The site on this type II toxin-antitoxin system PemK/MazF family toxin poses a problem of mixed chemistry. Acidic side chains lie among small hydrophobic ones on its strands, while neighboring loops expose backbone groups and an arginine. A binder must cover the nonpolar surface without depriving the polar groups of partners. Here the binder is a nanobody (VHH) of 120 residues.

Target sequence: MTASPEPLEVWLCRFRFLDAPEVKKVRPAVILEADEGALVAVAVKVTSHAPRDEPGEFEVADLVRAGLLRRSTVRCSQAIEMPFNDLIRRIGELAPADAAKLADGIREAGIARDA

Starting nanobody: QVQLQESGGGLVQPGGSLRLSCAASGFTFSKHFMYWVRQAPEKGLEWVSTITGAGFIIYYKDSVKGRFTVSRDNAKNTLYLQMNSLKPEDAAQYYCATYSVEDGERVLYRGQGTQVTVSS

The two are predicted to dock like this:
């Protein structure tokens, strides 16, 4: 990998599921933080479904900047720690207004400490 | 070189509290995700909590969520674990840990640990 993931970037990622660990699905995710020395990042999942009645879900307003092809929802309640080997490629980044929603979303999901 | 030193363990009654500390040196503490792990006798190493480098994202093992609080002070290179409502099953040697890459491989570093004993 020639570039490390940075916060607010949108990447295509391989996701492993516990009930079918050999099955990996490629989905977009938003990078929250990375540890370059350990080659690991924390990201939140992006889905094409509308926001659910759950804390920390929001629709992406600027799809083009985020590299997303269709209506997309960030699910801050679905954060996961991912090795860099599962980060396939960068497809965009969140615009500032969407980044503000991300900050609110991670607090609502209970996975961020208060400032 | 990564150096980690845990302290703050001890003997408490069920329902008691302890605050563990981890002094870190030899690496850029603020850039590394930090972990608390624990090991009970004749058991494997068990993950307890993760906190990201800036401290904005935090995860807990389900059985400790709501009772344990991890935090870090990046200015003091120190990681903390506040343990409340302690149960006998929390008794273990507790380690702070971090990963680093050695020759292309992720290697887990941990300190010597601090003992937490919960007894009636």

Residues are numbered sequentially along each chain, not by an antibody scheme. All structures and outcomes are computed rather than measured, with each effect judged by comparing predicted interfaces.

## Candidate 1: H32N+R106Y

The binder's His32, in CDR1, rests against target Gly37, and its Arg106, in CDR3, hydrogen-bonds to the backbone of target Ala38. Grafting H32N+R106Y onto the starting design is predicted to loosen its grip greatly. No reliable pose emerges. Contact with this target loop may matter, but neither mutation can be blamed alone.

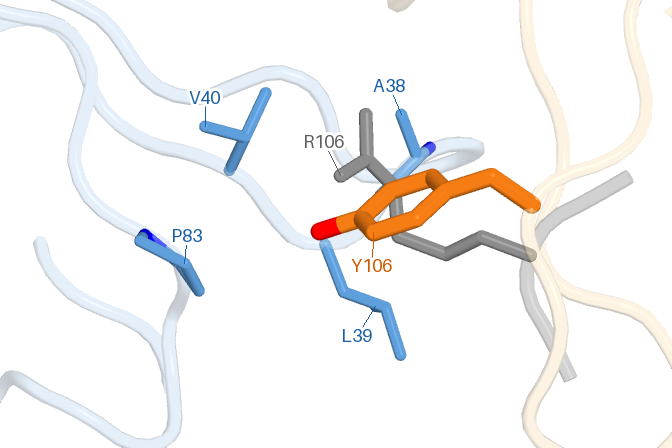
R106Y near target Ala38, Leu39 and Val40, with the old side chain gray, the new one orange and target residues blue. Each close-up shows one of several predicted models, with close polar atoms joined by dashes; the text goes by what most predictions agree on, which may be fewer bonds.

## Candidate 2: F33P

Phe33 in CDR1 lies across target Glu33, Ala34, Asp35, Val40, Ala41 and Val42, and its backbone hydrogen-bonds to Asp35. When F33P is introduced, the modelled complex is far weaker, and its geometry is uncertain. Proline lacks both the broad aromatic face and the backbone NH, and either loss could be responsible.

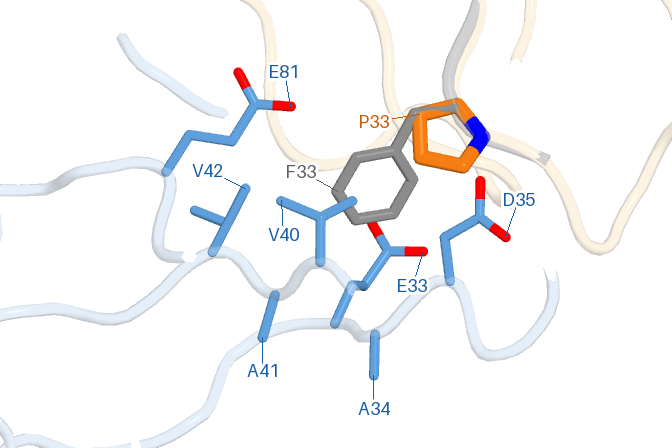
F33P laid onto the earlier pose, beside target Glu33 to Asp35 and Val40 to Val42.

## Candidate 3: F56I

Phe56 in CDR2 pairs its backbone with that of target Arg113. The binder with F56I is expected to bind about as avidly as the starting design. Ile56 only grazes target Glu33 and Ile106. Binder Ile58 loses its backbone bond to target Ile111, and binder Tyr35 its packing against target Glu81, while binder Tyr99 settles against target Ala38. The ring at position 56 appears dispensable, but the mutation is not kept.

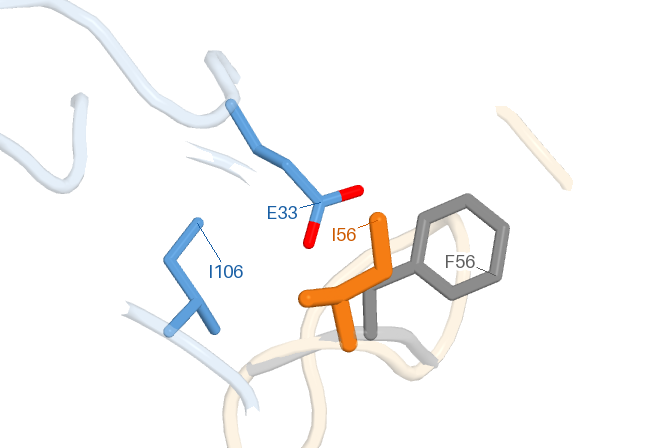
F56I with target Glu33 and Ile106.

## Candidate 4: F33E

Glutamate replaces binder Phe33, whose ring spans the target strands around Ala34 and Val42. The predicted effect of F33E on binding is strongly unfavorable, and the binder cannot be placed with confidence. A carboxylate would probably cover the valines poorly and repel target Glu33 and Asp35.

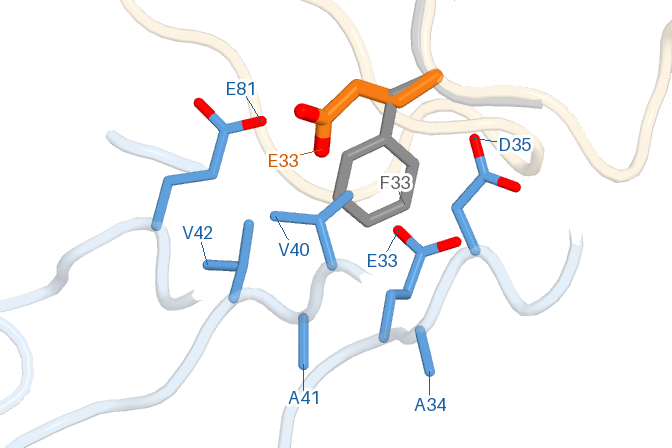
F33E superimposed on the earlier pose, among target Glu33, Asp35, Val42 and Glu81.

## Candidate 5: F33L

Leucine now replaces the same binder ring, offering another hydrophobic side chain to target Val40, Ala41 and Val42. The computed verdict on F33L is much poorer binding, again without a dependable pose. Hydrophobicity alone seems insufficient, perhaps because a smaller, branched side chain cannot cover what a flat ring does.

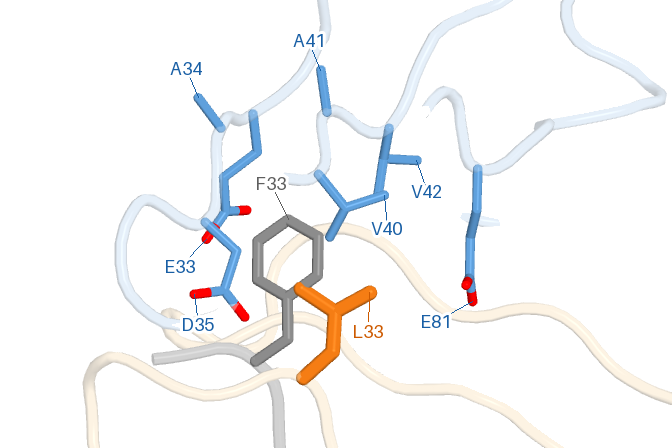
F33L with target Glu33 to Asp35 and Val40 to Val42.

## Candidate 6: Y59W

Tyr59 in CDR2 contacts target Val42 and Ala79. In the prediction, the Y59W variant seems to bind about as strongly as the starting design. Trp59 keeps Val42 and reaches target Ile111, Ala112 and Arg113, but binder Phe56 and Ile58 lose their backbone bonds to that loop. Gains and losses may cancel, and the mutation is set aside.

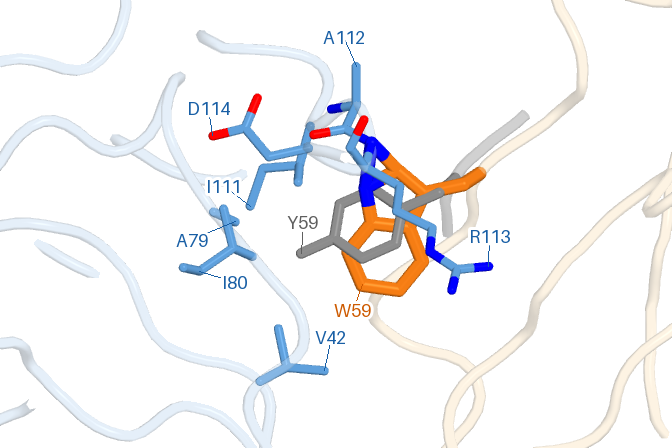
Y59W with target Val42, Ala79 and Ile111 to Arg113.

## Candidate 7: G53K+G55E

Gly53 and Gly55 in CDR2 both brush target Glu33, and Gly55 also approaches target Arg113. Adding G53K+G55E leaves the predicted grip essentially unchanged. Lys53 hydrogen-bonds to the backbone of target Ala34, whereas Glu55 remains at the fringe of Arg113 and forms no salt bridge. There appears to be room for these long side chains, but the pair is not retained.

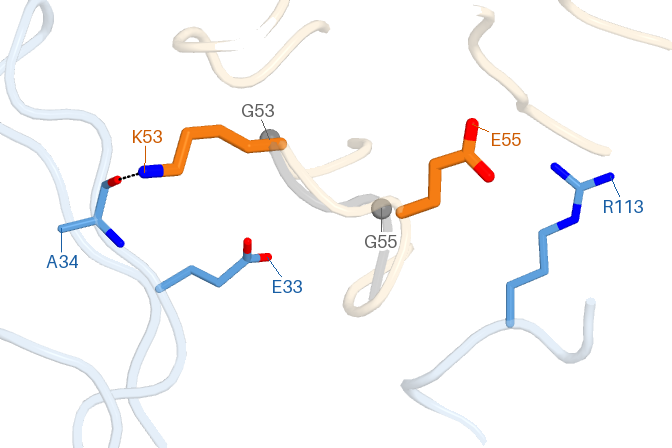
G53K+G55E with target Glu33, Ala34 and Arg113.

## Candidate 8: A54S

Ala54 in CDR2 donates a backbone hydrogen bond to target Glu33. When A54S is introduced, the modelled complex is tighter. Serine preserves that bond and engages Glu33 through its hydroxyl as well, although binder Val101 loses its backbone bond to target Gly37. Fuller hydrogen bonding around the carboxylate probably accounts for the gain. A54S is carried forward.

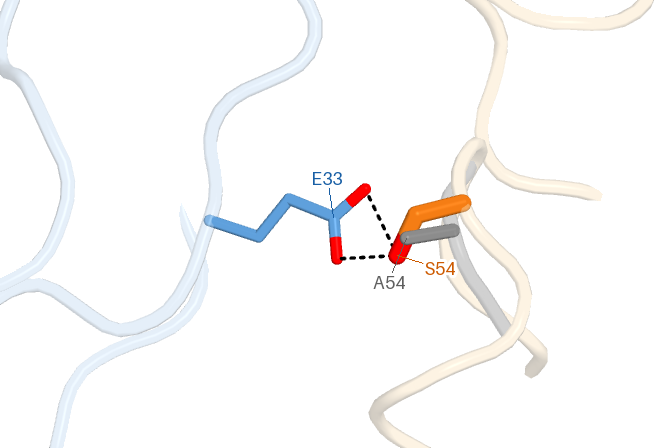
A54S beside target Glu33.

## Candidate 9: V101N

Val101 in CDR3 nestles against target Ala38 and Leu39. The binder with V101N is expected to bind less avidly than the best design so far. Asn101 regains the backbone bond to target Gly37 but gives up the nonpolar packing. A polar amide appears to be a poor substitute for valine's methyl groups on this loop.

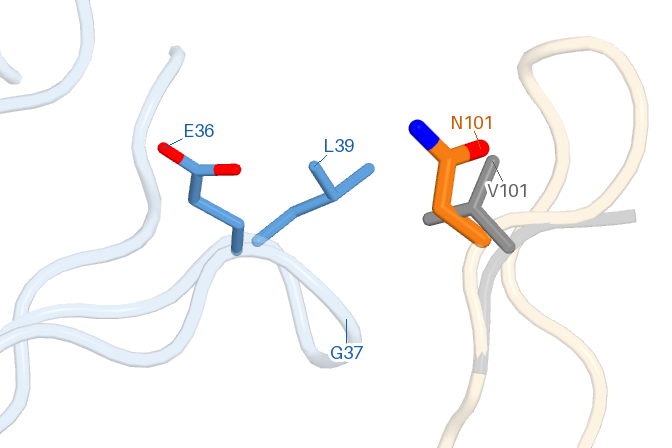
V101N near target Glu36, Gly37 and Leu39, with the old binder laid onto the new pose.

## Candidate 10: H32F+V101T

Binder His32 now lies against target Asp35 and Gly37, and binder Val101 against Ala38 and Leu39. The computed effect of H32F+V101T is unfavorable. Phe32 retains only Gly37. Thr101 hydrogen-bonds to Gly37 and keeps Leu39 but releases Ala38, while binder Phe33 loses target Ala41. New hydrogen bonds again seem not to repay lost packing, though the effects of the two mutations cannot be separated.

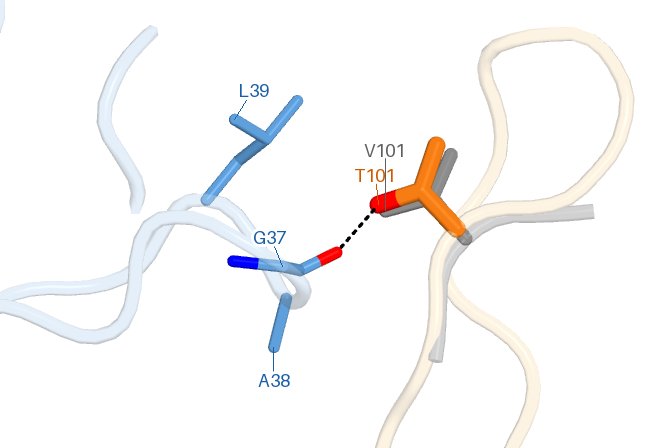
V101T with target Gly37, Ala38 and Leu39.

## Candidate 11: Y99T

Tyr99 in CDR3 makes only glancing contact with target Ala38. For Y99T, the prediction is improved binding. Thr99 itself hardly reaches target Asp35 and Ala38, so its own contacts do not explain the result. Elsewhere, binder Phe56 gains packing against target Ala112, and binder Val101 recovers its backbone bond to target Gly37. Removing the bulky ring may let the loops seat better. Y99T joins A54S in the best design so far.

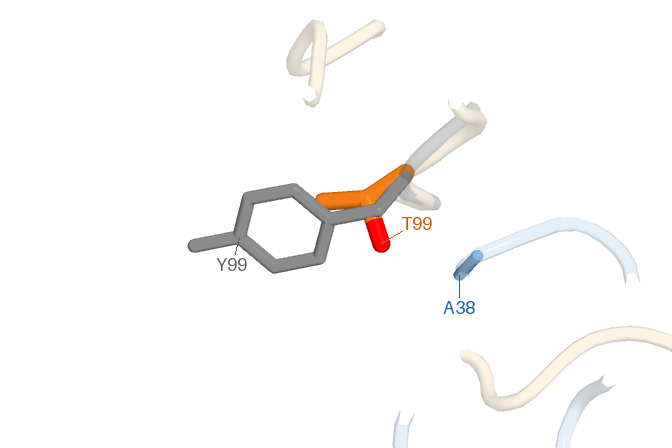
Y99T near target Ala38.

## Candidate 12: F33W

Tryptophan enlarges the ring of binder Phe33, which covers target Glu33 to Asp35 and Val40 to Val42. As modelled, the F33W variant seems to bind less strongly than the best design so far. The pose shifts, and Trp33 hydrogen-bonds to the backbone of target Ala34 but leaves Val40 and Ala41. Binder Lys31 gains contacts with target Glu6 and Glu36, while binder Tyr35 parts from target Glu81. The indole probably preserves some aromatic packing but is too large for the original fit.

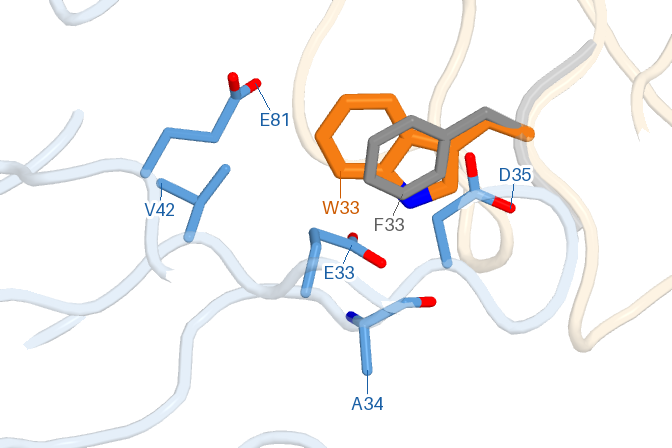
F33W among target Ala34, Asp35, Val42 and Glu81, with the old binder superimposed on the new pose.

## Candidate 13: F33M+V101Y

This pair alters binder Phe33, on the target strands, and binder Val101, which bonds to target Gly37 and touches Ala38 and Leu39. Grafting F33M+V101Y onto the best design so far sharply loosens its predicted grip. Met33 keeps target Asp35, Val40 and Val42 and reaches Glu81, but loses Glu33, Ala34 and Ala41. Tyr101 lies against target Leu39 and Pro83, without the Gly37 bond. Either mutation could be costly, since both positions are sensitive when changed alone.

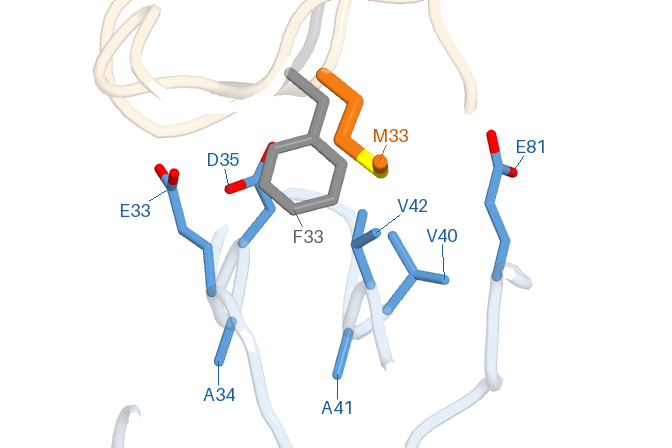
F33M with target Asp35, Val40, Val42 and Glu81.

## Candidate 14: F33V+S54N

Binder Phe33 and Ser54 both meet target Glu33, the first as part of its broad packing and the second through hydrogen bonds. When F33V+S54N is introduced, the computed complex is much weaker, with no trustworthy pose to inspect. Loss of the ring is a likely cause, although a contribution from Asn54 cannot be excluded.

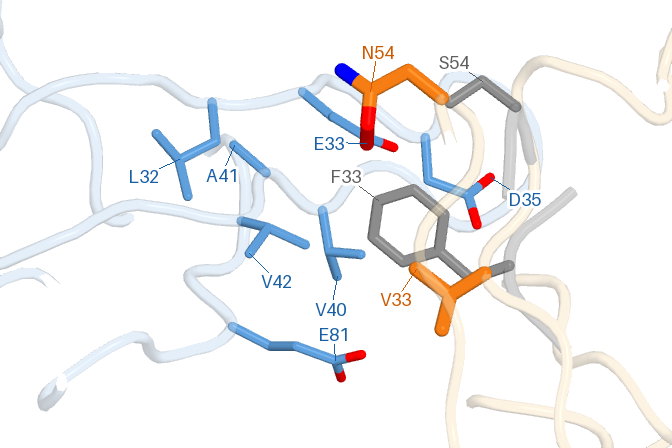
F33V+S54N with target Leu32, Glu33, Asp35 and Val40 to Val42.

## Candidate 15: S100D

Ser100 in CDR3 skims target Gly37 and Ala38. The binder with S100D is expected to bind far less avidly than the best design so far. Asp100 scarcely meets Gly37. Binder Lys31 gains contact with target Glu36, but binder His32 loses target Asp35, and binder Phe33 loses target Val40 and Ala41. A negative charge near this acidic stretch may push the interface out of alignment, so even a lightly engaged position can be constrained.

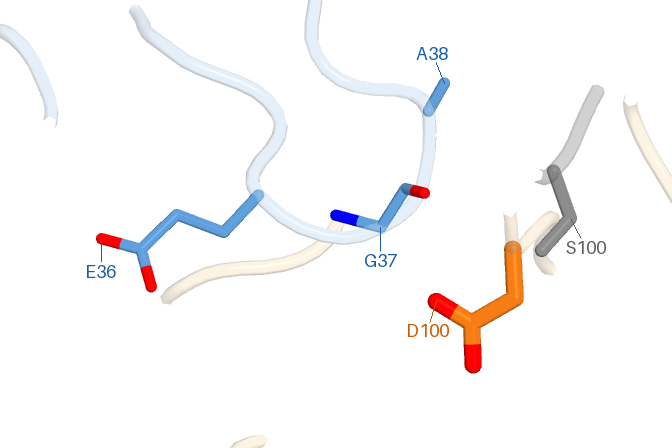
S100D near target Glu36, Gly37 and Ala38.

## Candidate 16: G55L+I57G

In CDR2, Gly55 lies at the edge of target Arg113, while Ile57 covers target Leu32 and Val42. The computed verdict on G55L+I57G is much poorer binding, and no convincing pose results. Glycine at position 57 would remove hydrophobic cover and make the backbone more flexible, while leucine at 55 might distort the turn. Their shares of the loss are unknown.

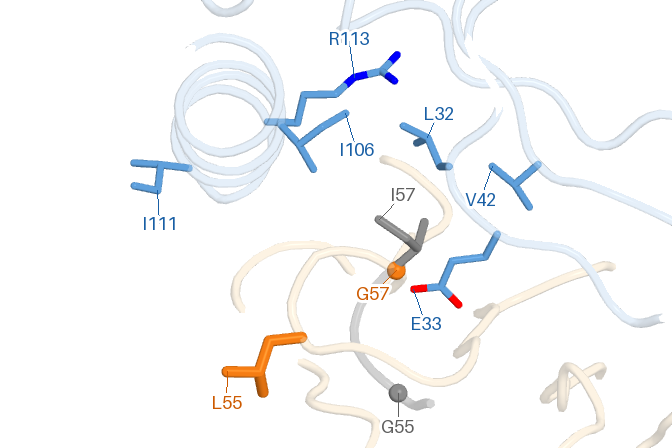
G55L+I57G with target Leu32, Val42 and Arg113.

## Candidate 17: F56E+Y59P

Binder Phe56 touches target Ile106 and Ala112 and pairs with the backbone of Arg113, while binder Tyr59 rests on target Val42. In the prediction, the F56E+Y59P variant binds more strongly than the best design so far. Glu56 keeps the backbone bond, lies along Arg113 and forms a salt bridge with it. Pro59 makes little contact. Binder Thr52 takes over target Val42 from binder Ile57, and framework Lys65 hydrogen-bonds to the backbone of target Ala109. Charge pairing is a plausible reason for the gain, but neither mutation is tested alone. Both are kept.

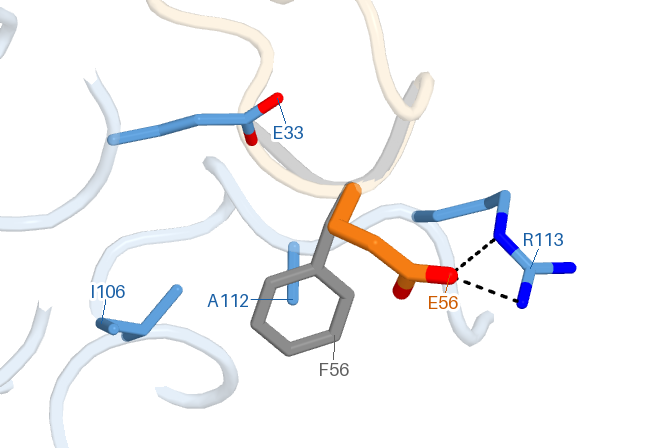
F56E with target Ile106, Ala112 and Arg113.

## What the target asks of a binder

The best design overall carries A54S+F56E+Y59P+Y99T and is predicted to bind far more strongly than the starting nanobody.

Final sequence: QVQLQESGGGLVQPGGSLRLSCAASGFTFSKHFMYWVRQAPEKGLEWVSTITGSGEIIPYKDSVKGRFTVSRDNAKNTLYLQMNSLKPEDAAQYYCATTSVEDGERVLYRGQGTQVTVSS

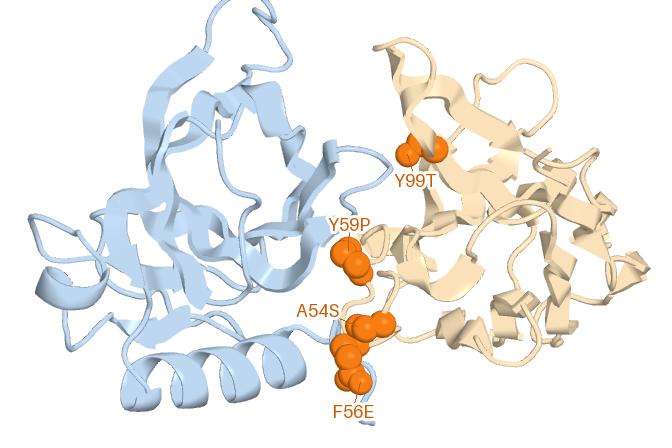
The final complex, with the target pale blue, the binder pale orange and the side chains that differ from the start as orange spheres.

The predictions favor an interface centered on phenylalanine at binder position 33, spread across the target strands from Glu33 to Asp35 and Val40 to Val42. Aliphatic side chains extend this cover, with binder Val101 on target Ala38 and Leu39 and, on less direct evidence, binder Ile57 on target Leu32.

The target's acidic groups are best met by hydrogen-bond donors. Serine is favored over alanine at binder position 54, where it joins Thr52 and the Gly53 backbone around target Glu33. Binder His32 and Tyr35 likewise serve target Asp35 and Glu81. Along the target's Ile111 to Arg113 loop, the predictions favor backbone pairing from CDR2, with glutamate at binder position 56 accompanied by proline at 59. In CDR3, they prefer threonine to tyrosine at 99 and neutral serine to aspartate at 100.

The changes to avoid, by the same predictions, are a smaller, larger or charged replacement for binder Phe33, a polar side chain in place of Val101, a negative charge at position 100, and the pairs H32N+R106Y and G55L+I57G. On this surface, an added hydrogen bond appears most useful when the nonpolar packing stays intact.